User: What is the target, and where does the binder sit?

Advisor: It is a cold-shock DNA-binding family protein from Alphaproteobacteria. The binder, a nanobody, covers an aromatic face of its strands, bordered by charged residues. Every binding effect here is a prediction drawn from computed structures, not a measurement.

User: Here is the target: MHTGNVVWFDTRRGFGFIRPDEGADIFVHRTALERAGLATLQPDQIVFFDVEMRDGAPTATDLTALN

And the starting nanobody, numbered sequentially rather than by an antibody scheme: QVQLVESGGGLVQAGDSLRLSCAASGRSISDDTMGWFRQALGKEREFVAVINWDGGSTYYTDSVKGRFTISRDNAKNTVYLQMNSLKPEDTAVYYCARDRGDSSDDSESIAEVFYWGQGTQVTVSS

Structure prediction before any mutation:
């Protein structure tokens, strides 16, 4: 499990990036939000998540957002 | 049909500035999210900067914030990355990325949501 802050999320396009406490920013797709019952994410929002490799790239999964 | 051509890379010394350009072919970039990514040798491609479709919202990874500026010129169909106060840690191939706009809900990876350019090498010596 990882903790991070949302860098940005484009609600129209359905993707964005999360800045984890350590390491490079992590890609997130709206499907992960949908599974968590979230419509969008806001810059600087605190999130908890796991990282899975998808098509050779690290991708955020199992999101939990505060607020 | 969509092509992105990066230019402006090179070998510079720490503290120098460079400006990268990304010329897009085809339809106007005015409604697209555009971005810059970089990949250092032996590392994964990482997010650097994005300029949103809404005409000006910009976001940066923490390591470049305050030093790099993304901008666009819709009339020239071109995106720029102004890189100031360069550090050896900025050494990488820099890739321009353009929002595909047509990805499906089944497209859950970064490779599926962007068109990518060929990359331009930036090397910063100490």
């Amino acid at each position: 499990m990882h903790t991070g802050n949302v860098v940005w999320f484009d609600t129209r396009r359905g993707f964005g990036f999360i800045r984890p406490d350590e390491g490079a920013d992590i890609f997130v797709h709206r499907t992960a939000l949908e599974r968590a019952g979230l419509a969008t994410l806001q810059p600087d929002q605190i999130v908890f998540f796991d990282v899975e490799m998808r098509d050779g790239a690290p991708t955020a999964t199992d999101l939990t957002a505060l607020n | 049909q969509v092509q992105l051509v990066e230019s402006g890379g090179g070998l510079v010394q720490a503290g120098d500035s460079l400006r990268l350009s990304c010329a897009a072919s085809g339809r106007s970039i005015s409604d697209d999210t555009m971005g810059w990514f970089r990949q250092a040798l032996g590392k994964e491609r990482e997010f650097v900067a994005v300029i949103n479709w809404d005409g000006g919202s910009t976001y940066y990874t923490d390591s470049v914030k305050g030093r790099f500026t993304i901008s666009r010129d819709n009339a020239k169909n071109t995106v720029y990355l102004q890189m100031n106060s360069l550090k050896p840690e900025d050494t990488a191939v820099y890739y321009c990325a353009r929002d595909r706009g047509d990805s499906s809900d089944d497209s859950e990876s970064i490779a599926e949501v962007f068109y990518w350019g060929q990359g331009t090498q930036v090397t910063v010596s100490s």

Would Tyr59Leu, in CDR2, count as affinity-maturing?

Advisor: No, it erodes predicted affinity. Tyr59 rests against target Val7, Trp8 and Pro43, whereas leucine meets target Phe17 and Asp25 in a shifted pose. The larger ring probably helps seat the binder. Only improvements carry forward, so the starting nanobody remains the best design so far.

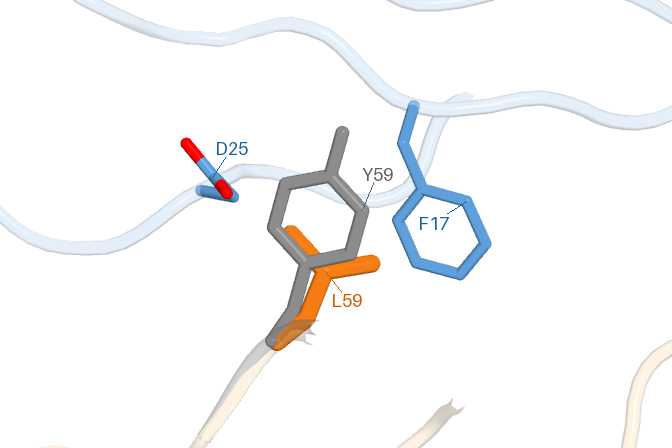
Tyr59Leu near target Phe17 and Asp25, the old binder overlaid on the new pose, with the old side chain gray, the new orange and target residues blue. Here and below, any dashes link polar atoms that lie close in one sampled model; the text goes by what most predictions agree on, which may be fewer bonds.

User: Is Glu108Ile with Val113Ile, in CDR3, expected to enhance or reduce affinity?

Advisor: Neither is expected. Glu108 gives up a hydrogen bond to target Thr31 and salt bridges to Arg35 and Arg54, while its replacement lies against His29 and Arg54. Ile113 keeps valine's partners, target Phe15 and Phe27. Those salt bridges may be dispensable.

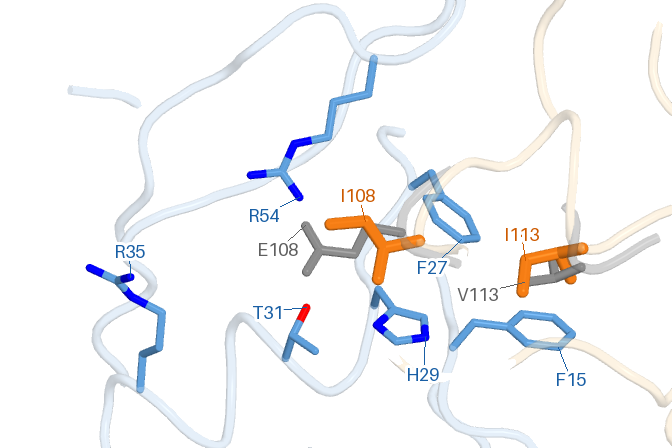
Glu108Ile and Val113Ile with target Phe15, Phe27, His29, Thr31, Arg35 and Arg54.

User: Does the Glu108Tyr, Ala111Glu variant hold on more tightly?

Advisor: Seemingly not; its modeled grip stays similar. Tyr108 trades the salt bridges for packing against target Thr31 and Arg54. Glu111 reaches target Asp55, which alanine does not steadily touch, but pairing two acids may offset any benefit.

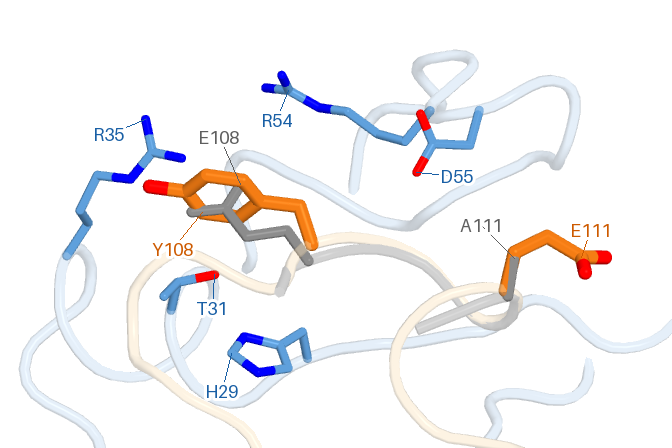
Glu108Tyr and Ala111Glu with target Thr31, Arg35, Arg54 and Asp55.

User: Could Ile110Leu cost the binder some grip?

Advisor: No, the predicted grip tightens. Leucine keeps isoleucine's contacts with target Phe17 and Phe27 and adds Ala57. Branching farther from the backbone apparently suits this hydrophobic patch. Binder Glu46 also gains contact with target Ala24. This becomes the best design so far.

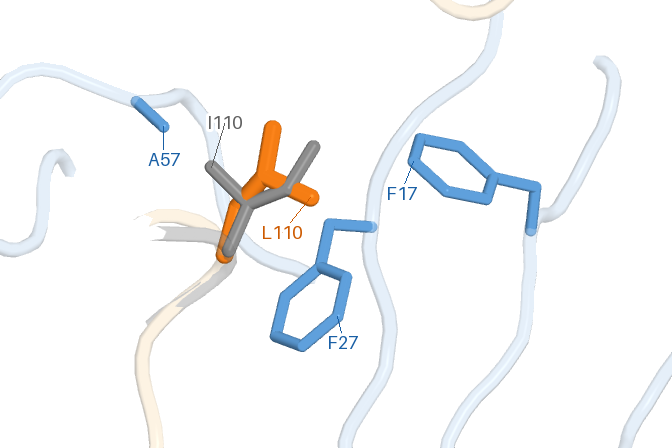
Ile110Leu with target Phe17, Phe27 and Ala57.

User: What happens to binding with Val50Tyr and Leu110Val?

Advisor: Predicted binding gets weaker. Shorter Val110 keeps target Phe27 but loses Phe17 and Ala57. In CDR2, Tyr50 still touches target Trp8 and hydrogen-bonds to Asp10, while binder Trp53 loses its own bond there. Underfilling at 110 is a plausible cause, though neither change is isolated.

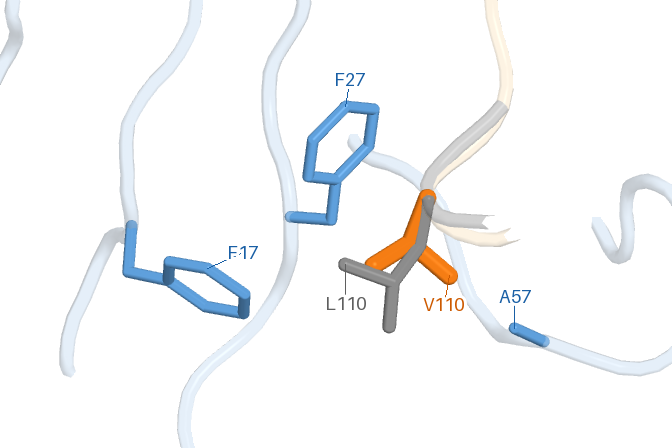
Leu110Val with target Phe17, Phe27 and Ala57.

User: Is binding impaired by Val50Glu with Phe114Leu?

Advisor: Yes, severely, in the prediction. The partners persist: target Trp8 for position 50, and Phe15 for 114 in CDR3. Burying a charge against tryptophan could be costly, as could losing an aromatic pairing.

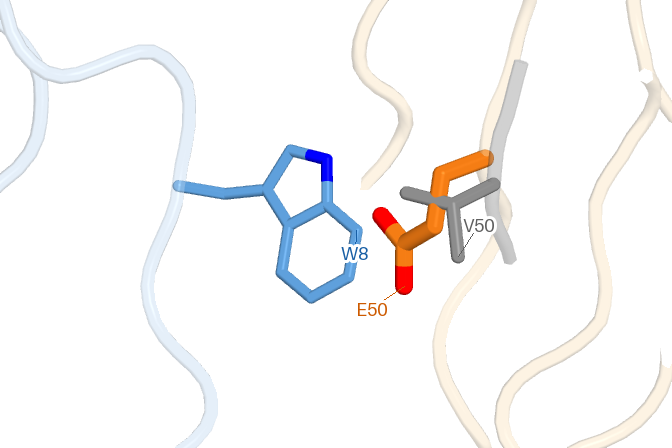
Val50Glu with target Trp8.

User: Would Ser109Glu with Leu110Phe mature affinity?

Advisor: No, modeled affinity erodes sharply. Ser109 touches target Arg54 and hydrogen-bonds to Asp55; glutamate loses both interactions and puts its charge beside that aspartate. Phe110 retains leucine's partners but may be too bulky.

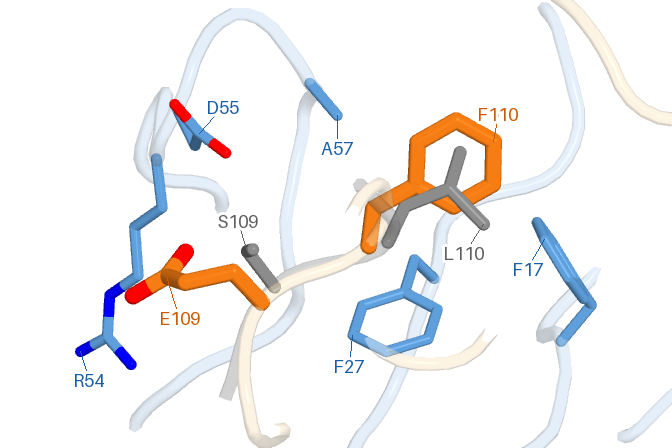
Ser109Glu and Leu110Phe with target Phe17, Phe27, Arg54, Asp55 and Ala57.

User: Should we expect Gly101Ser with Val113Asp to enhance or reduce affinity?

Advisor: Expect a large reduction. Position 101, in CDR3, only grazes target Arg13 either way. Asp113 keeps target Phe27 but loses Phe15, and a charge in this hydrophobic spot is the likelier cause.

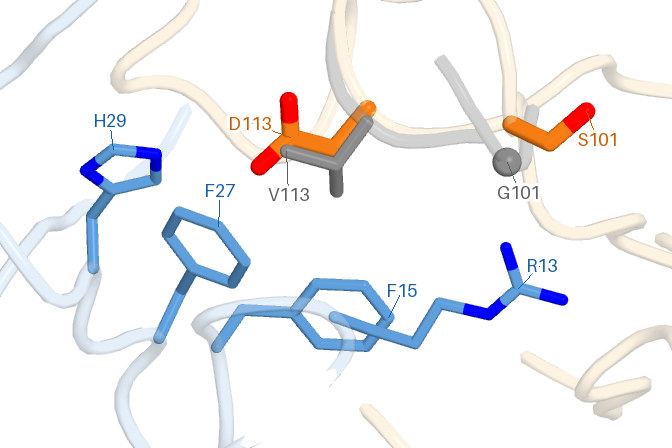
Gly101Ser and Val113Asp with target Arg13, Phe15 and Phe27.

User: Does the Ser104Asp, Glu108Tyr variant grip more tightly?

Advisor: Seemingly yes, by prediction. Tyr108 settles against target His29, replacing glutamate's salt bridges and Thr31 contact. Position 104, also in CDR3, has no lasting contact before or after. Since Glu108Tyr brings no gain alongside Ala111Glu, the credit is unclear. Both changes enter the best design so far.

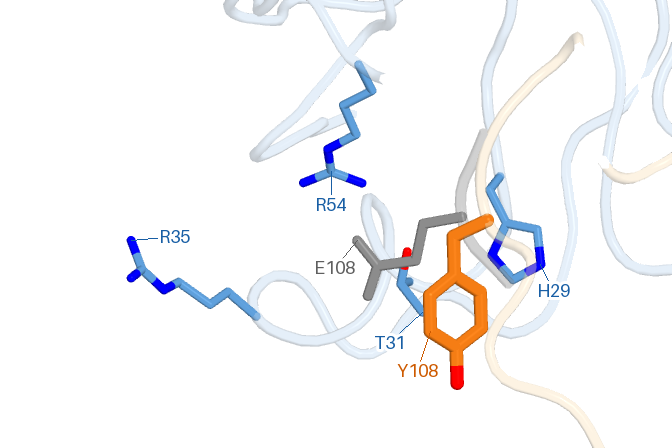
Glu108Tyr with target His29, Thr31, Arg35 and Arg54.

User: Could Tyr108Gln with Ser109Tyr loosen the grip?

Advisor: No, the computed grip stays as before. Gln108 keeps target His29 and adds Thr31. Tyr109 still meets target Arg54 and Asp55 without serine's hydrogen bond, so packing may compensate.

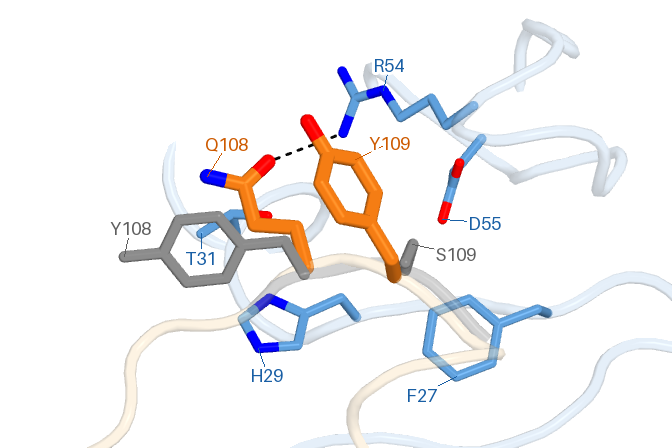
Tyr108Gln and Ser109Tyr with target His29, Thr31, Arg54 and Asp55.

User: What if we go with Ala111Tyr?

Advisor: Predicted binding is roughly unchanged. Alanine just brushes target Asp55, while tyrosine lies against Asp55 and Ala57. Extra contact here evidently adds little by itself.

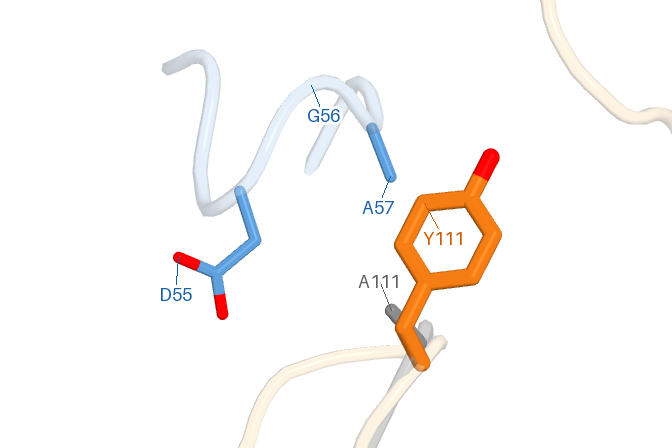
Ala111Tyr with target Asp55, Gly56 and Ala57.

User: Do Asp32Thr and Gly101Glu impair binding?

Advisor: Not at all; predicted binding is enhanced. In this design, position 32 in CDR1 makes no stable contact with either side chain, and 101 still only skims target Arg13. Glutamate might suit the positive charge nearby, but the contacts don't explain the gain. The pair joins the best design so far.

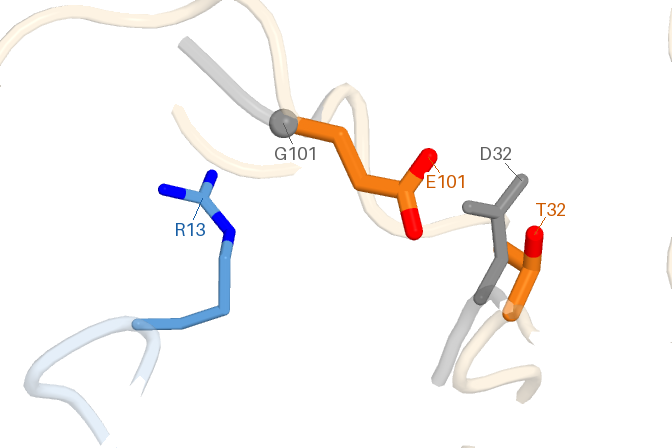
Asp32Thr and Gly101Glu with target Arg13.

User: Would Thr33Val with Ala111Tyr be affinity-maturing?

Advisor: No, computed affinity drops. Thr33, in CDR1, lightly touches target Trp8 and Asp10; valine presses on Trp8. Tyr111 again meets target Asp55 and Ala57. Because Ala111Tyr alone is neutral, Thr33Val is the suspect, perhaps for removing a hydroxyl near Asp10.

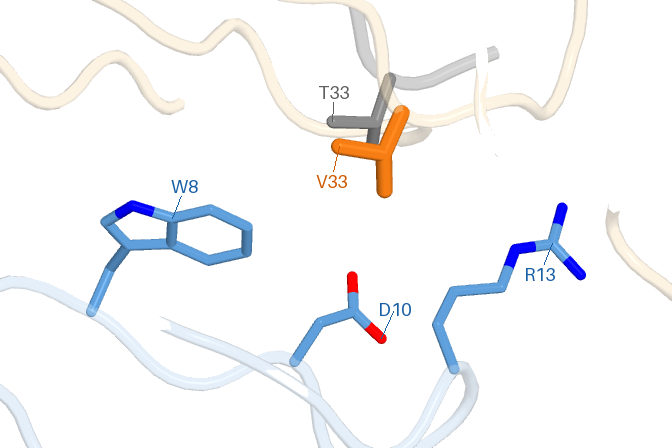
Thr33Val with target Trp8, Asp10 and Arg13.

User: Are Asn52Gln, Ala111Tyr and Glu112Gly together expected to enhance or reduce affinity?

Advisor: They are expected to enhance it. Gly112 removes a negative charge close to target Asp55, plausibly easing repulsion. Tyr111 rests on target Ala57. In CDR2, Gln52 brushes target Trp8 and Phe9 as well as asparagine's partner, Asp10. No single change can claim the gain, and all three enter the best design so far.

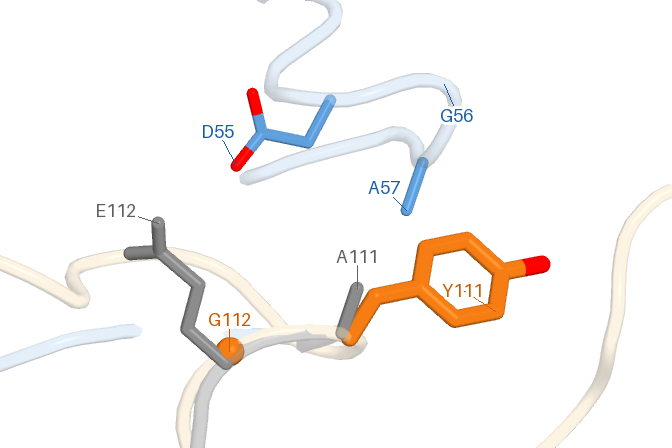
Ala111Tyr and Glu112Gly with target Asp55, Gly56 and Ala57.

User: Does the Trp53Asp, Leu110Trp, Val113Phe variant hold on more tightly?

Advisor: Seemingly not; its predicted grip loosens drastically, and no reliable pose emerges. Beforehand, Trp53 in CDR2 leans on target Arg12, while Leu110 and Val113 fit against the target's phenylalanines. Two larger rings could crowd that face, but the new contacts are unknown.

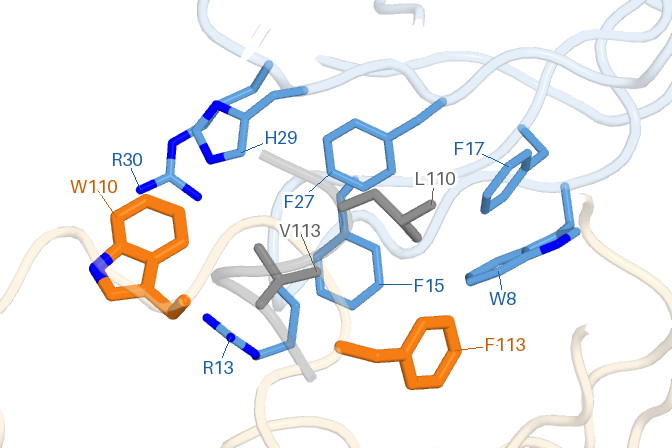
Leu110Trp and Val113Phe overlaid on the earlier design's pose, with target Phe15, Phe17 and Phe27.

User: Could Met34Ser, Asp105Gly and Ser109Gly cost some grip?

Advisor: Yes, the modeled grip loosens. In CDR3, Gly105 forfeits a salt bridge to target Arg30, and Gly109 loses the hydrogen bond to Asp55. Both glycines may also make the loop floppier. Position 34, in CDR1, has no regular target contact either way.

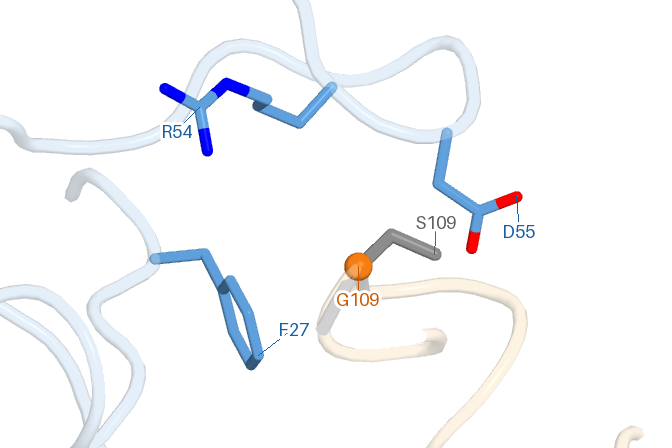
Ser109Gly with target Phe27, Arg54 and Asp55.

User: What happens to binding with Val113Pro?

Advisor: Predicted binding gets much weaker. Proline keeps target Phe27 but loses Phe15, as aspartate does, and may distort the loop. Elsewhere, binder Tyr59 leaves target Val7, and Glu101 loses a salt bridge to target Arg12.

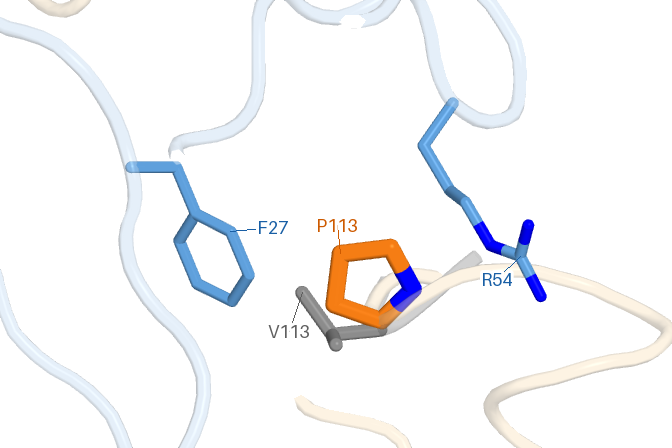
Val113Pro near target Phe27 and Arg54, the old binder overlaid on the new pose.

User: Which design is best overall?

Advisor: The one carrying Asp32Thr, Asn52Gln, Gly101Glu, Ser104Asp, Glu108Tyr, Ile110Leu, Ala111Tyr and Glu112Gly. It is predicted to bind far better than the start, with a confidently modeled interface.

Its sequence is: QVQLVESGGGLVQAGDSLRLSCAASGRSISDTTMGWFRQALGKEREFVAVIQWDGGSTYYTDSVKGRFTISRDNAKNTVYLQMNSLKPEDTAVYYCARDREDSDDDSYSLYGVFYWGQGTQVTVSS

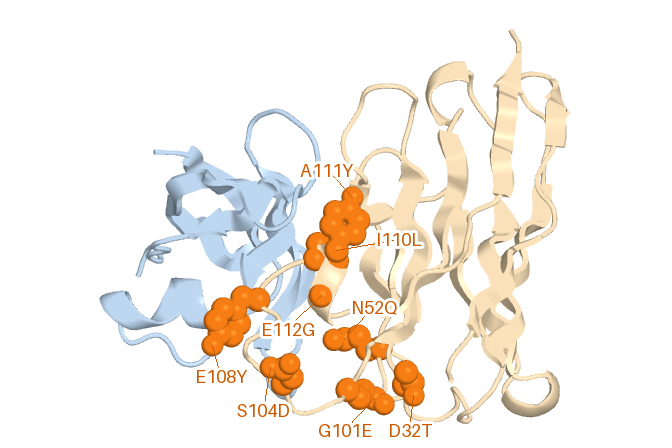
The whole final complex, target pale blue and binder pale orange, with changed side chains as orange spheres.

User: So what does this target want from a binder?

Advisor: The predictions favor well-fitted hydrophobic side chains on its aromatic face. Binder Leu110 covers target Phe17, Phe27 and Ala57, and valine, or perhaps isoleucine, at 113 spans Phe15 and Phe27. Binder Phe37, Phe47, Val50, Tyr59 and Phe114 complete that cover.

Around the rim, the favored design pairs binder Asp62, Asp99, Glu101 and Asp105 with target Arg19, Arg13, Arg12 and Arg30, respectively, though none of these pairs is tested alone. Positions 108 and 111 tolerate varied side chains, and serine or tyrosine appears acceptable at 109.

The predictions disfavor leucine at 59 and proline at 113. Less certainly, since these changes come in groups, they argue against charges at 50 or 113, valine at 33, smaller or aromatic residues at 110, glycines at 105 and 109, and acids facing target Asp55.